The target was Clostridial hydrophobic W, from Actinomycetes.

Target sequence: MNGFIRKSGKALLAISAASVLALTGMGTAQAQPSGSTTRSADVSAADAVKAELAKRGPSAAAARIVCYRAHVAGIGWQAAVCDGRTAGTTGQSRAIEALEVATGNVGALCLDAHLAGIGWQGVRCGNDYENVVVGTTGQSRRMEALRMSVSSGSVSARAHIQNIGWQGTVRGNPVTVGTTGRSLRLEAIQIDV

Starting nanobody, numbered sequentially along the chain: QVQLQESGGGLVQPGGSLRLSCAASGSIFNIIFMGWYRQDPGKGRELVALIFFDGKTYYAGSVKGRFTISRDNAKNTVYLEMSSLKPEDTAVYYCNAIVITLGDEWAAFWGQGTQVTVSS

A model of the two together, with the target as the first chain:
Amino acid sequence: MNGFIRKSGKALLAISAASVLALTGMGTAQAQPSGSTTRSADVSAADAVKAELAKRGPSAAAARIVCYRAHVAGIGWQAAVCDGRTAGTTGQSRAIEALEVATGNVGALCLDAHLAGIGWQGVRCGNDYENVVVGTTGQSRRMEALRMSVSSGSVSARAHIQNIGWQGTVRGNPVTVGTTGRSLRLEAIQIDV
Amino acid sequence: QVQLQESGGGLVQPGGSLRLSCAASGSIFNIIFMGWYRQDPGKGRELVALIFFDGKTYYAGSVKGRFTISRDNAKNTVYLEMSSLKPEDTAVYYCNAIVITLGDEWAAFWGQGTQVTVSS
Repeated sequence: MNGFIRKSGKALLAISAASVLALTGMGTAQAQPSGSTTRSADVSAADAVKAELAKRGPSAAAARIVCYRAHVAGIGWQAAVCDGRTAGTTGQSRAIEALEVATGNVGALCLDAHLAGIGWQGVRCGNDYENVVVGTTGQSRRMEALRMSVSSGSVSARAHIQNIGWQGTVRGNPVTVGTTGRSLRLEAIQIDV
Repeated sequence: QVQLQESGGGLVQPGGSLRLSCAASGSIFNIIFMGWYRQDPGKGRELVALIFFDGKTYYAGSVKGRFTISRDNAKNTVYLEMSSLKPEDTAVYYCNAIVITLGDEWAAFWGQGTQVTVSS
């Protein structure tokens, strides 16, 4: 009878576009436009997708891409990384508390996170170029596991787990990384699509 | 076990309409998303349309404005209303679902496919 999951919140993020003139070398003095500063930790996963595709040029315009950033205990949001690079920390006993993920040229993605004191938080989904956020911030709540699905192709992922280290890479669609029922931190993650 | 049953394919003239149906049955706790893919011979499957658990939809650019995906939660069924059909819409259409099984696992399921042919 109960065929579809009820709506849970969506990640709604827009980072204001900041126009910054490229500044070069010692031959000229140039002022950067006032009030137009974007810090790397302020760049959303979705904006990182767009920036990375632009950096790769027109030949990669159709390339599948995933970008993500972690909210890390004691640190807050890290800068976004893409395509298998590590979000989070290792060797510091710091949990990922939230994860923001976005895709390009995939269609859509869905996430769920297993959180201390809550269990599976509930599915969150978004289309390409939309931020999907799971986990919490400001609550000192460790993430323990992540589930991910994409609308086309497959996902490769692995997690660094308290007392275990890096798990093996899981490839498929859907995928699950981390542990449940063991009260172990998910500390870092690598995702590729 | 989970099964997806497609129906509604067939032969139609350019400018015509068809309605595809996909019913999900079996050991399903919840459905995360369902949708339609299509495949020309010798090519990979192309995503056409999805509907998510919260009712949000996605459409490929080539069908936006012409196709509408909808669902009937009581029947665990999704529909693809296809209008203004063109010869390039000719393909085998496959239903896909990502579900949460009764064992609390995420899993993917596919239908067998239904042929849509648009020609005079």

All structures and binding effects here were computed, and it would take experiments to confirm them.

The first step changed the binder's I to M at position 31 in CDR1 and A to W at position 107 in CDR3, and predicted binding was far weaker. I31 had made backbone hydrogen bonds with target G3 and I5 and packed against G3 and F4, while A107 had only grazed target P174. The variant could not be placed reliably on the target, and neither mutation could be blamed alone.

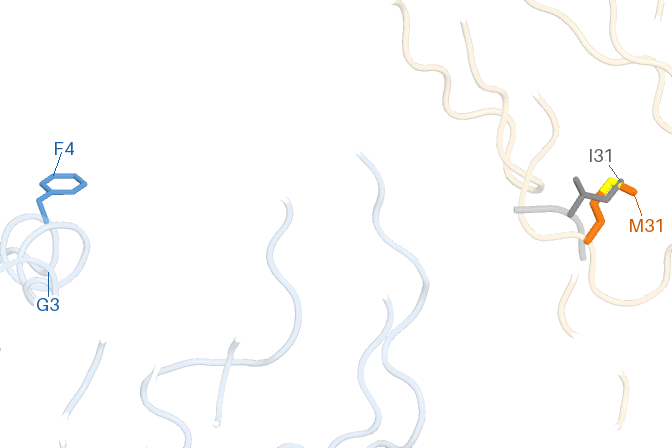
I to M at position 31 near target G3 and F4, with the old side chain gray, the new one orange and target residues blue. Dashes in these pictures mark polar contacts in a single prediction; the text follows the consensus of the predictions, so the two can differ.

With the starting design still the current lead, I to L at position 31 and T to L at position 57 in CDR2 left predicted binding about the same. L31 did not maintain the contacts with target G3, F4 and I5, and L57 brushed target N127 just as threonine had. Neither mutation was kept.

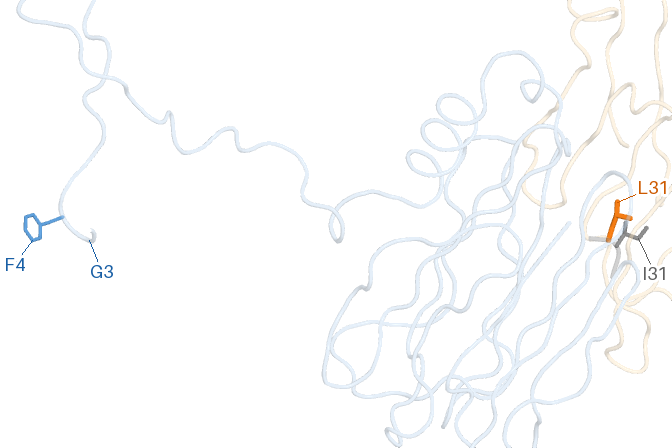
I to L at position 31, beside target G3 and F4.

On its own, I to V at position 31 also came out level in the prediction and was set aside. Valine, like leucine, made no lasting contact with the target. The contacts did not explain why giving up isoleucine's interactions cost so little.

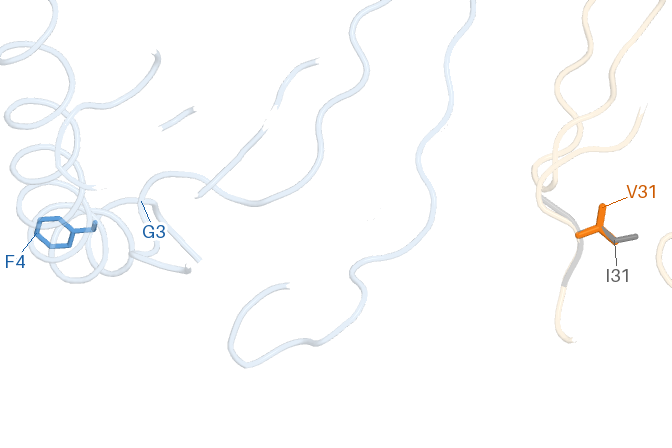
I to V at position 31, beside target G3 and F4.

Combining M to W at position 34 in CDR1 with W to Y at position 106 in CDR3 made the design much less likely to bind, by the model. M34 had rested on target F4, and W106 had covered a broad target patch formed by C110, L111, D112, V123, R147, M148, S149 and P174. No dependable binding arrangement emerged. Crowding at 34 or a smaller ring at 106 could each have been responsible.

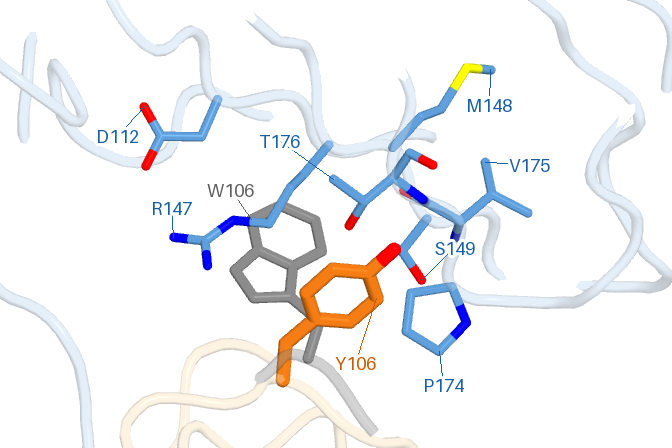
W to Y at position 106, overlaid on the earlier pose, with target D112, R147, M148, S149 and P174.

Next came N to D at position 30 and I to W at position 32, both in CDR1, and the modelled interaction got far weaker. N30 had lain against target I5, and I32 against target C110 and V123. The variant found no convincing placement. An indole may have been too bulky for the nonpolar spot that isoleucine occupied, although the new charge at 30 could also have contributed.

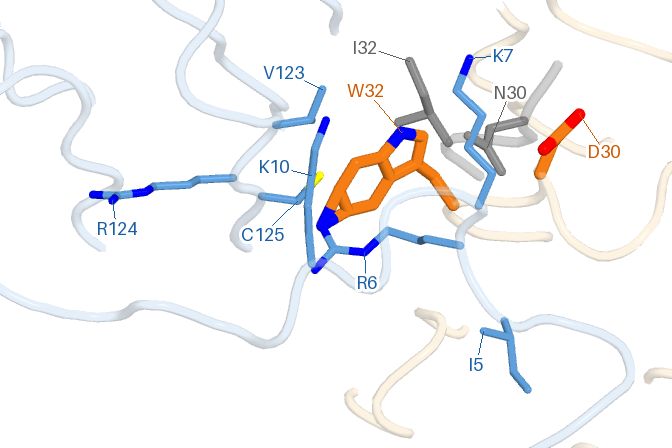
I to W at position 32 and N to D at position 30, near target I5, K7, V123 and C125.

The single mutation W to L at position 106 was predicted to impair binding severely. Where tryptophan had reached across the target strands bearing C110 and R147, leucine left the binder without a well-defined position. Since leucine is also hydrophobic, the patch probably needed the indole's broad, flat surface as well.

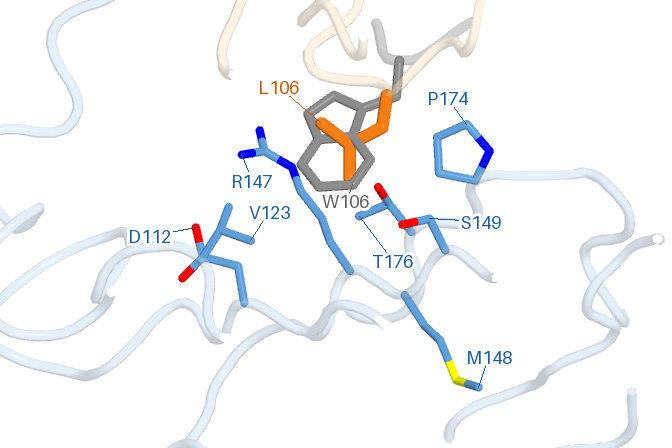
W to L at position 106, with target D112, V123, R147, M148 and P174.

A variant with N to H at position 30 and F to N at position 53 in CDR2 came out far behind in the prediction. N30 had touched target I5, F53 had packed against target I5, V123 and C125, and neither replacement held a steady contact. Taking an aromatic ring away from those nonpolar residues was a plausible cost, though it could not be separated from the histidine's effect.

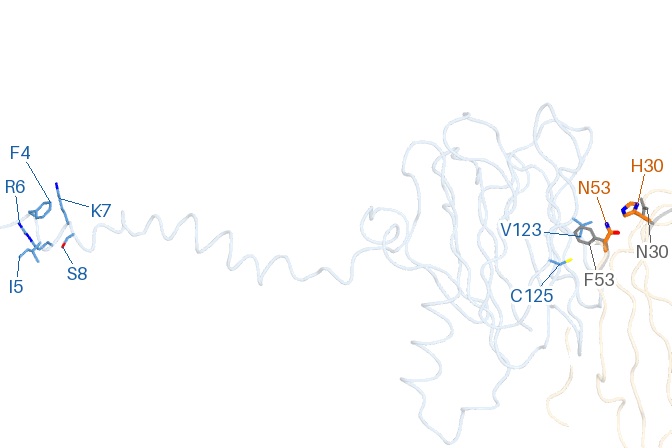
F to N at position 53 and N to H at position 30, near target I5, V123 and C125.

With F to M at position 33 in CDR1 and I to L at position 51 in CDR2, predicted binding was weaker. M33 retained the contacts with target C110 and S151 and added S149 and V150, while position 51 had no stable contact before or after. The binder's F52 gained target G126 but lost C110. That loss, or the exchange of a rigid ring for a flexible chain, may have outweighed the wider reach.

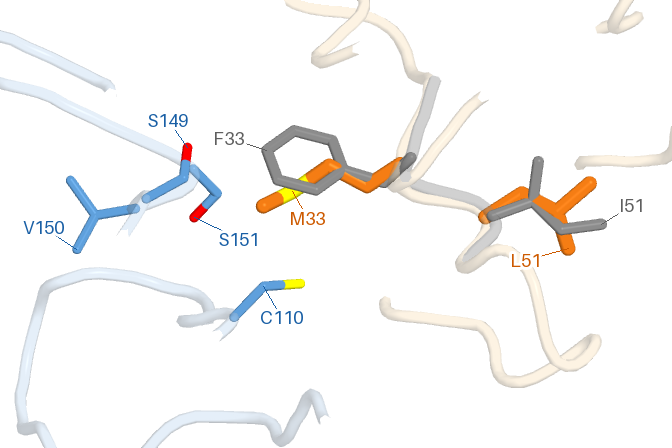
F to M at position 33 and I to L at position 51, with target C110, S149, V150 and S151.

Changing W to F at position 106 made the modelled interaction much weaker. Of tryptophan's target partners, phenylalanine held only R147, M148 and P174. The binder also shifted, and its F33 lost target S151. An aromatic ring alone was apparently insufficient if it could not span the patch to C110 and V123.

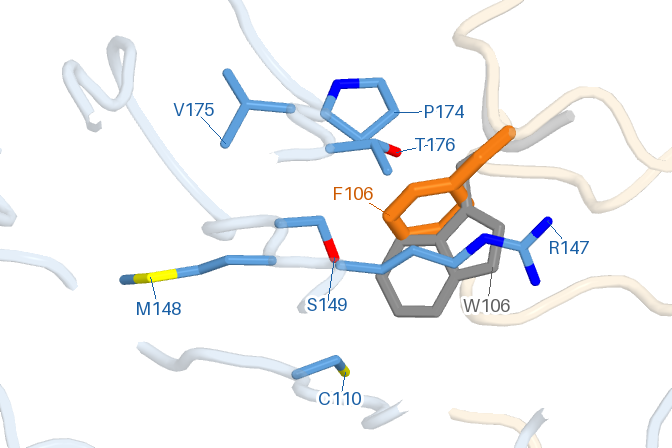
W to F at position 106, with target C110, R147, M148 and P174.

Changing Y to N at position 58 in CDR2 made the modelled interaction stronger. Tyrosine had simply leaned on target G107 and N127. Asparagine stayed against N127 and hydrogen bonded both to it and to the backbone of G107. A short amide, able to donate and accept hydrogen bonds, seemed better matched to this polar spot. The variant became the current lead.

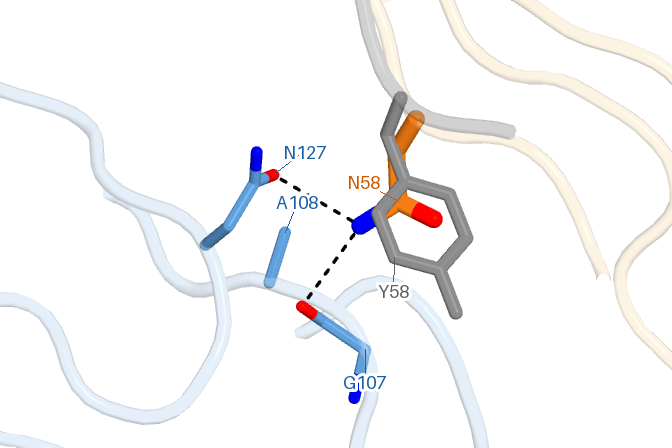
Y to N at position 58, with target G107, A108 and N127.

On that background, F to W at position 52 in CDR2 and I to V at position 100 in CDR3 were predicted to impair binding greatly. W52 kept target A108 and C125 but traded C110 for G126, and the binder's N58 lost its bond to target G107. V100 gave up only a glancing contact with target V123. The contacts pointed toward the larger ring disturbing CDR2, without isolating it as the cause.

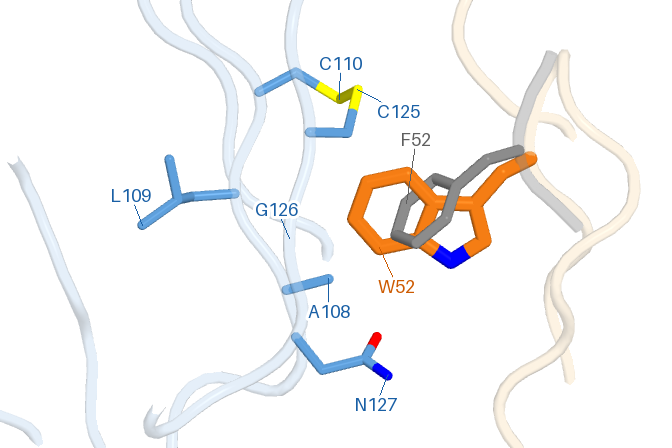
F to W at position 52, with target A108, C110, C125 and G126.

The following step, N to G at position 30 and A to S at position 108 in the binder's CDR3, came out ahead in the prediction. N30 had no persistent contact in the current lead, and glycine only skimmed target G3 and I5. S108 grazed target N173 and P174, as alanine had. The gains lay in CDR2, where F52 reached target G126 and the T57 backbone hydrogen bonded to target N127. The binder may have settled a little differently, though neither mutation could take sole credit. Both were carried forward.

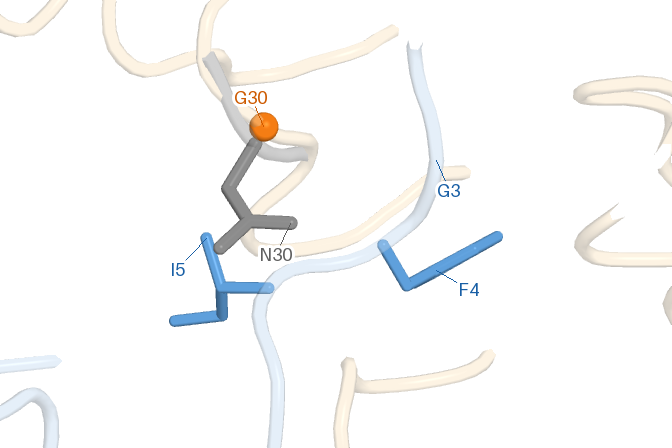
N to G at position 30, beside target G3, F4 and I5.

After I to G at position 31, the design was far less likely to bind, by the model. Contacts with target G3, F4 and I5 disappeared and the binder moved. Its F33 gained target V150, but F53 lost target C125 and T57 lost its bond to target N127. Leucine and valine had shed the same local contacts without penalty in the starting design, so a hydrophobic side chain here may have served mainly to shape CDR1. Consecutive glycines at 30 and 31 could have left that loop too flexible.

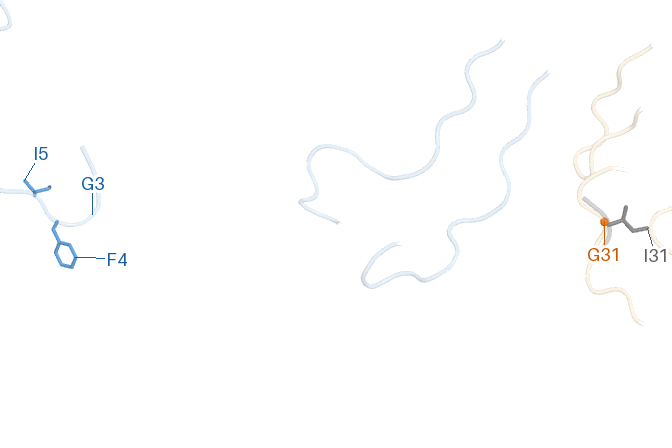
I to G at position 31, beside target G3, F4 and I5.

The combination of F to I at position 52 and W to I at position 106 came out far behind in the prediction. I52 held only target C125, and I106 only target R147 and P174. The binder's T57 and N58 lost their hydrogen bonds to target N127, and Y37 stopped packing against target S151. New contacts from binder F33 and I98 apparently did not make up for the missing rings.

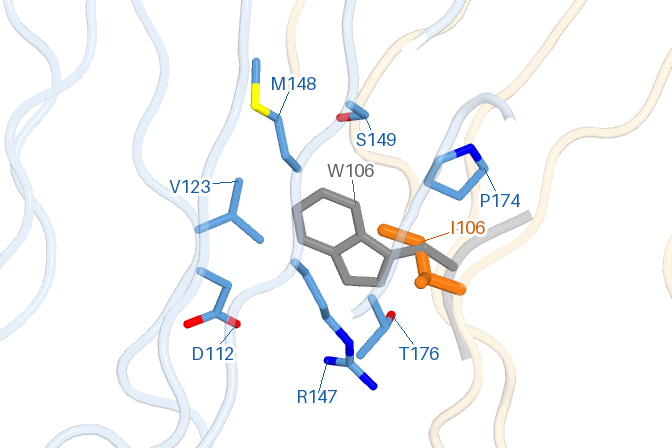
W to I at position 106, with target D112, V123, R147, M148 and P174.

Pairing G to H at position 30 with A to I at position 107 left predicted binding much weaker. H30 lost glycine's light touch on target G3 and I5, while I107 still only brushed target P174. The binder changed position, pulling F52 off target C110 and F53 off target V123 and C125. Added bulk at either site might have caused the displacement.

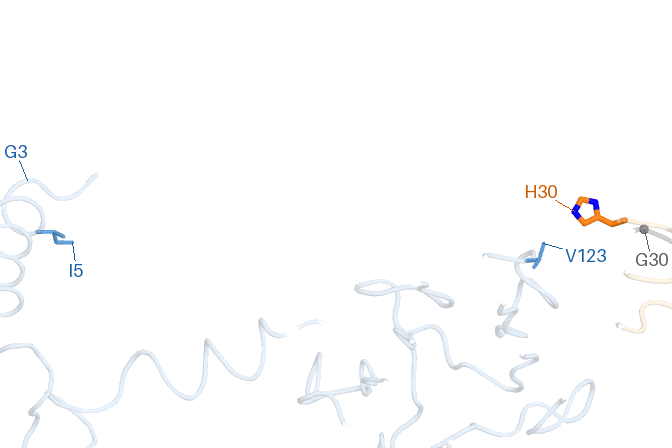
G to H at position 30, near target G3, I5 and V123.

Together, K to R at position 56 in CDR2 and I to L at position 98 in CDR3 were predicted to improve binding. Arginine preserved lysine's hydrogen bond to the backbone of target C125 and added a salt bridge with target E130, probably because its guanidinium could serve both partners. Leucine packed against target S149 and P174, which isoleucine had scarcely reached. Binder F33 lost target S151 and F52 lost target G126. Either mutation may have driven the gain, and both entered the current lead.

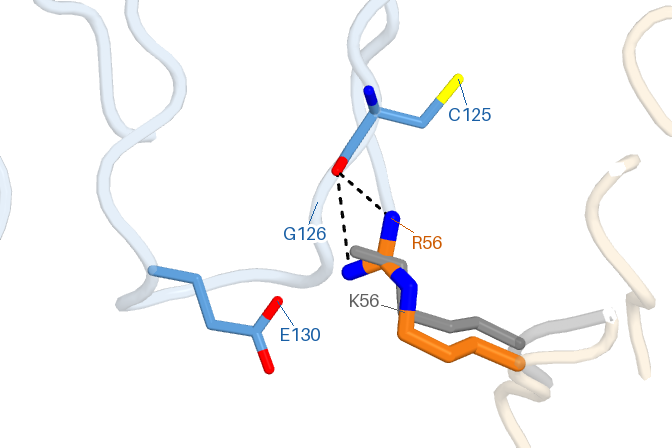
K to R at position 56, with target C125, G126 and E130.

Mutating F to Y at position 29 in CDR1 left the modelled interaction essentially unchanged. Both rings lay against target M1, and the hydroxyl added no new contact, so phenylalanine stayed.

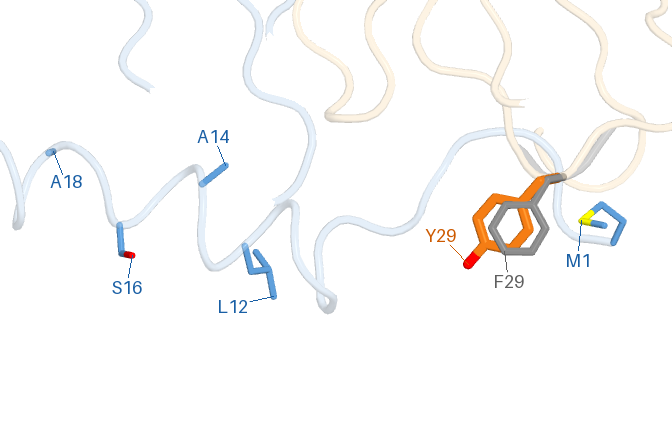
F to Y at position 29, near target M1, L12 and A14.

With R to V at position 56 and W to Q at position 106, predicted binding became far weaker. The binder could no longer be placed with confidence. Valine could not form a salt bridge with target E130, and polar glutamine was probably a poor substitute for the indole. The earlier single mutations at 106 suggested that losing tryptophan could have been enough.

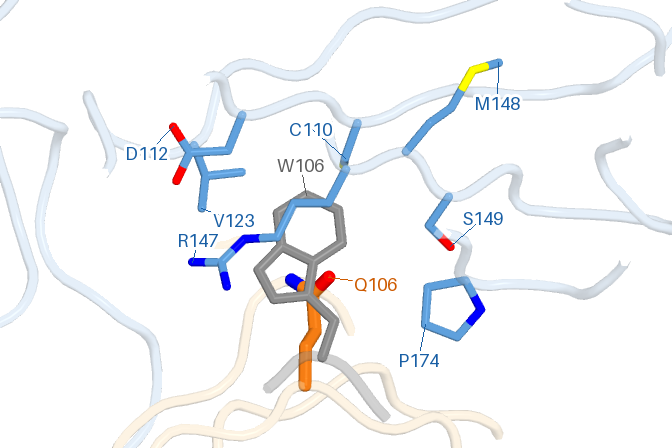
W to Q at position 106, overlaid on the earlier pose, with target C110, V123, R147 and P174.

The best design overall carried G30, R56, N58, L98 and S108, and its predicted binding was far stronger than that of the start, with a confidently modelled interface.

Final nanobody: QVQLQESGGGLVQPGGSLRLSCAASGSIFGIIFMGWYRQDPGKGRELVALIFFDGRTNYAGSVKGRFTISRDNAKNTVYLEMSSLKPEDTAVYYCNALVITLGDEWASFWGQGTQVTVSS

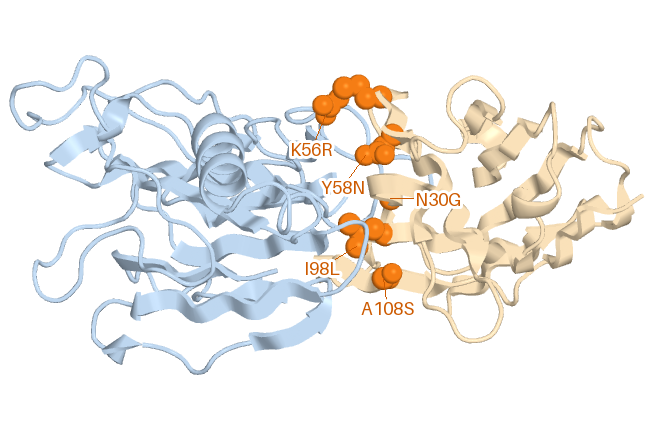
The whole final complex, with the target pale blue, the binder pale orange and side chains that differ from the start as orange spheres.

Above all, the predictions favored tryptophan at binder position 106, spread across the target from C110 and V123 to R147 and P174. Every variant lacking it fell far behind. They also favored keeping the binder's I32, F33, F52 and F53 on the nonpolar surface around target C110, V123 and C125, although that evidence came from paired mutations. Position 31, beside the target's N-terminal segment, accepted isoleucine, leucine or valine.

Around this core, the predictions favored asparagine at 58 for hydrogen bonds to target G107 and N127. Arginine at 56 near target E130 was favored jointly with leucine at 98 against target S149 and P174, as was glycine at 30 with serine at 108. The binder's D104 salt bridge to target R147 and Y37 hydrogen bond to target S151 were present in the best design, but neither residue was varied. The changes to avoid, by the model, were a smaller residue at 106, glycine at 31 and, less certainly, replacing the core phenylalanines or adding bulk at 30, 32, 34 or 107.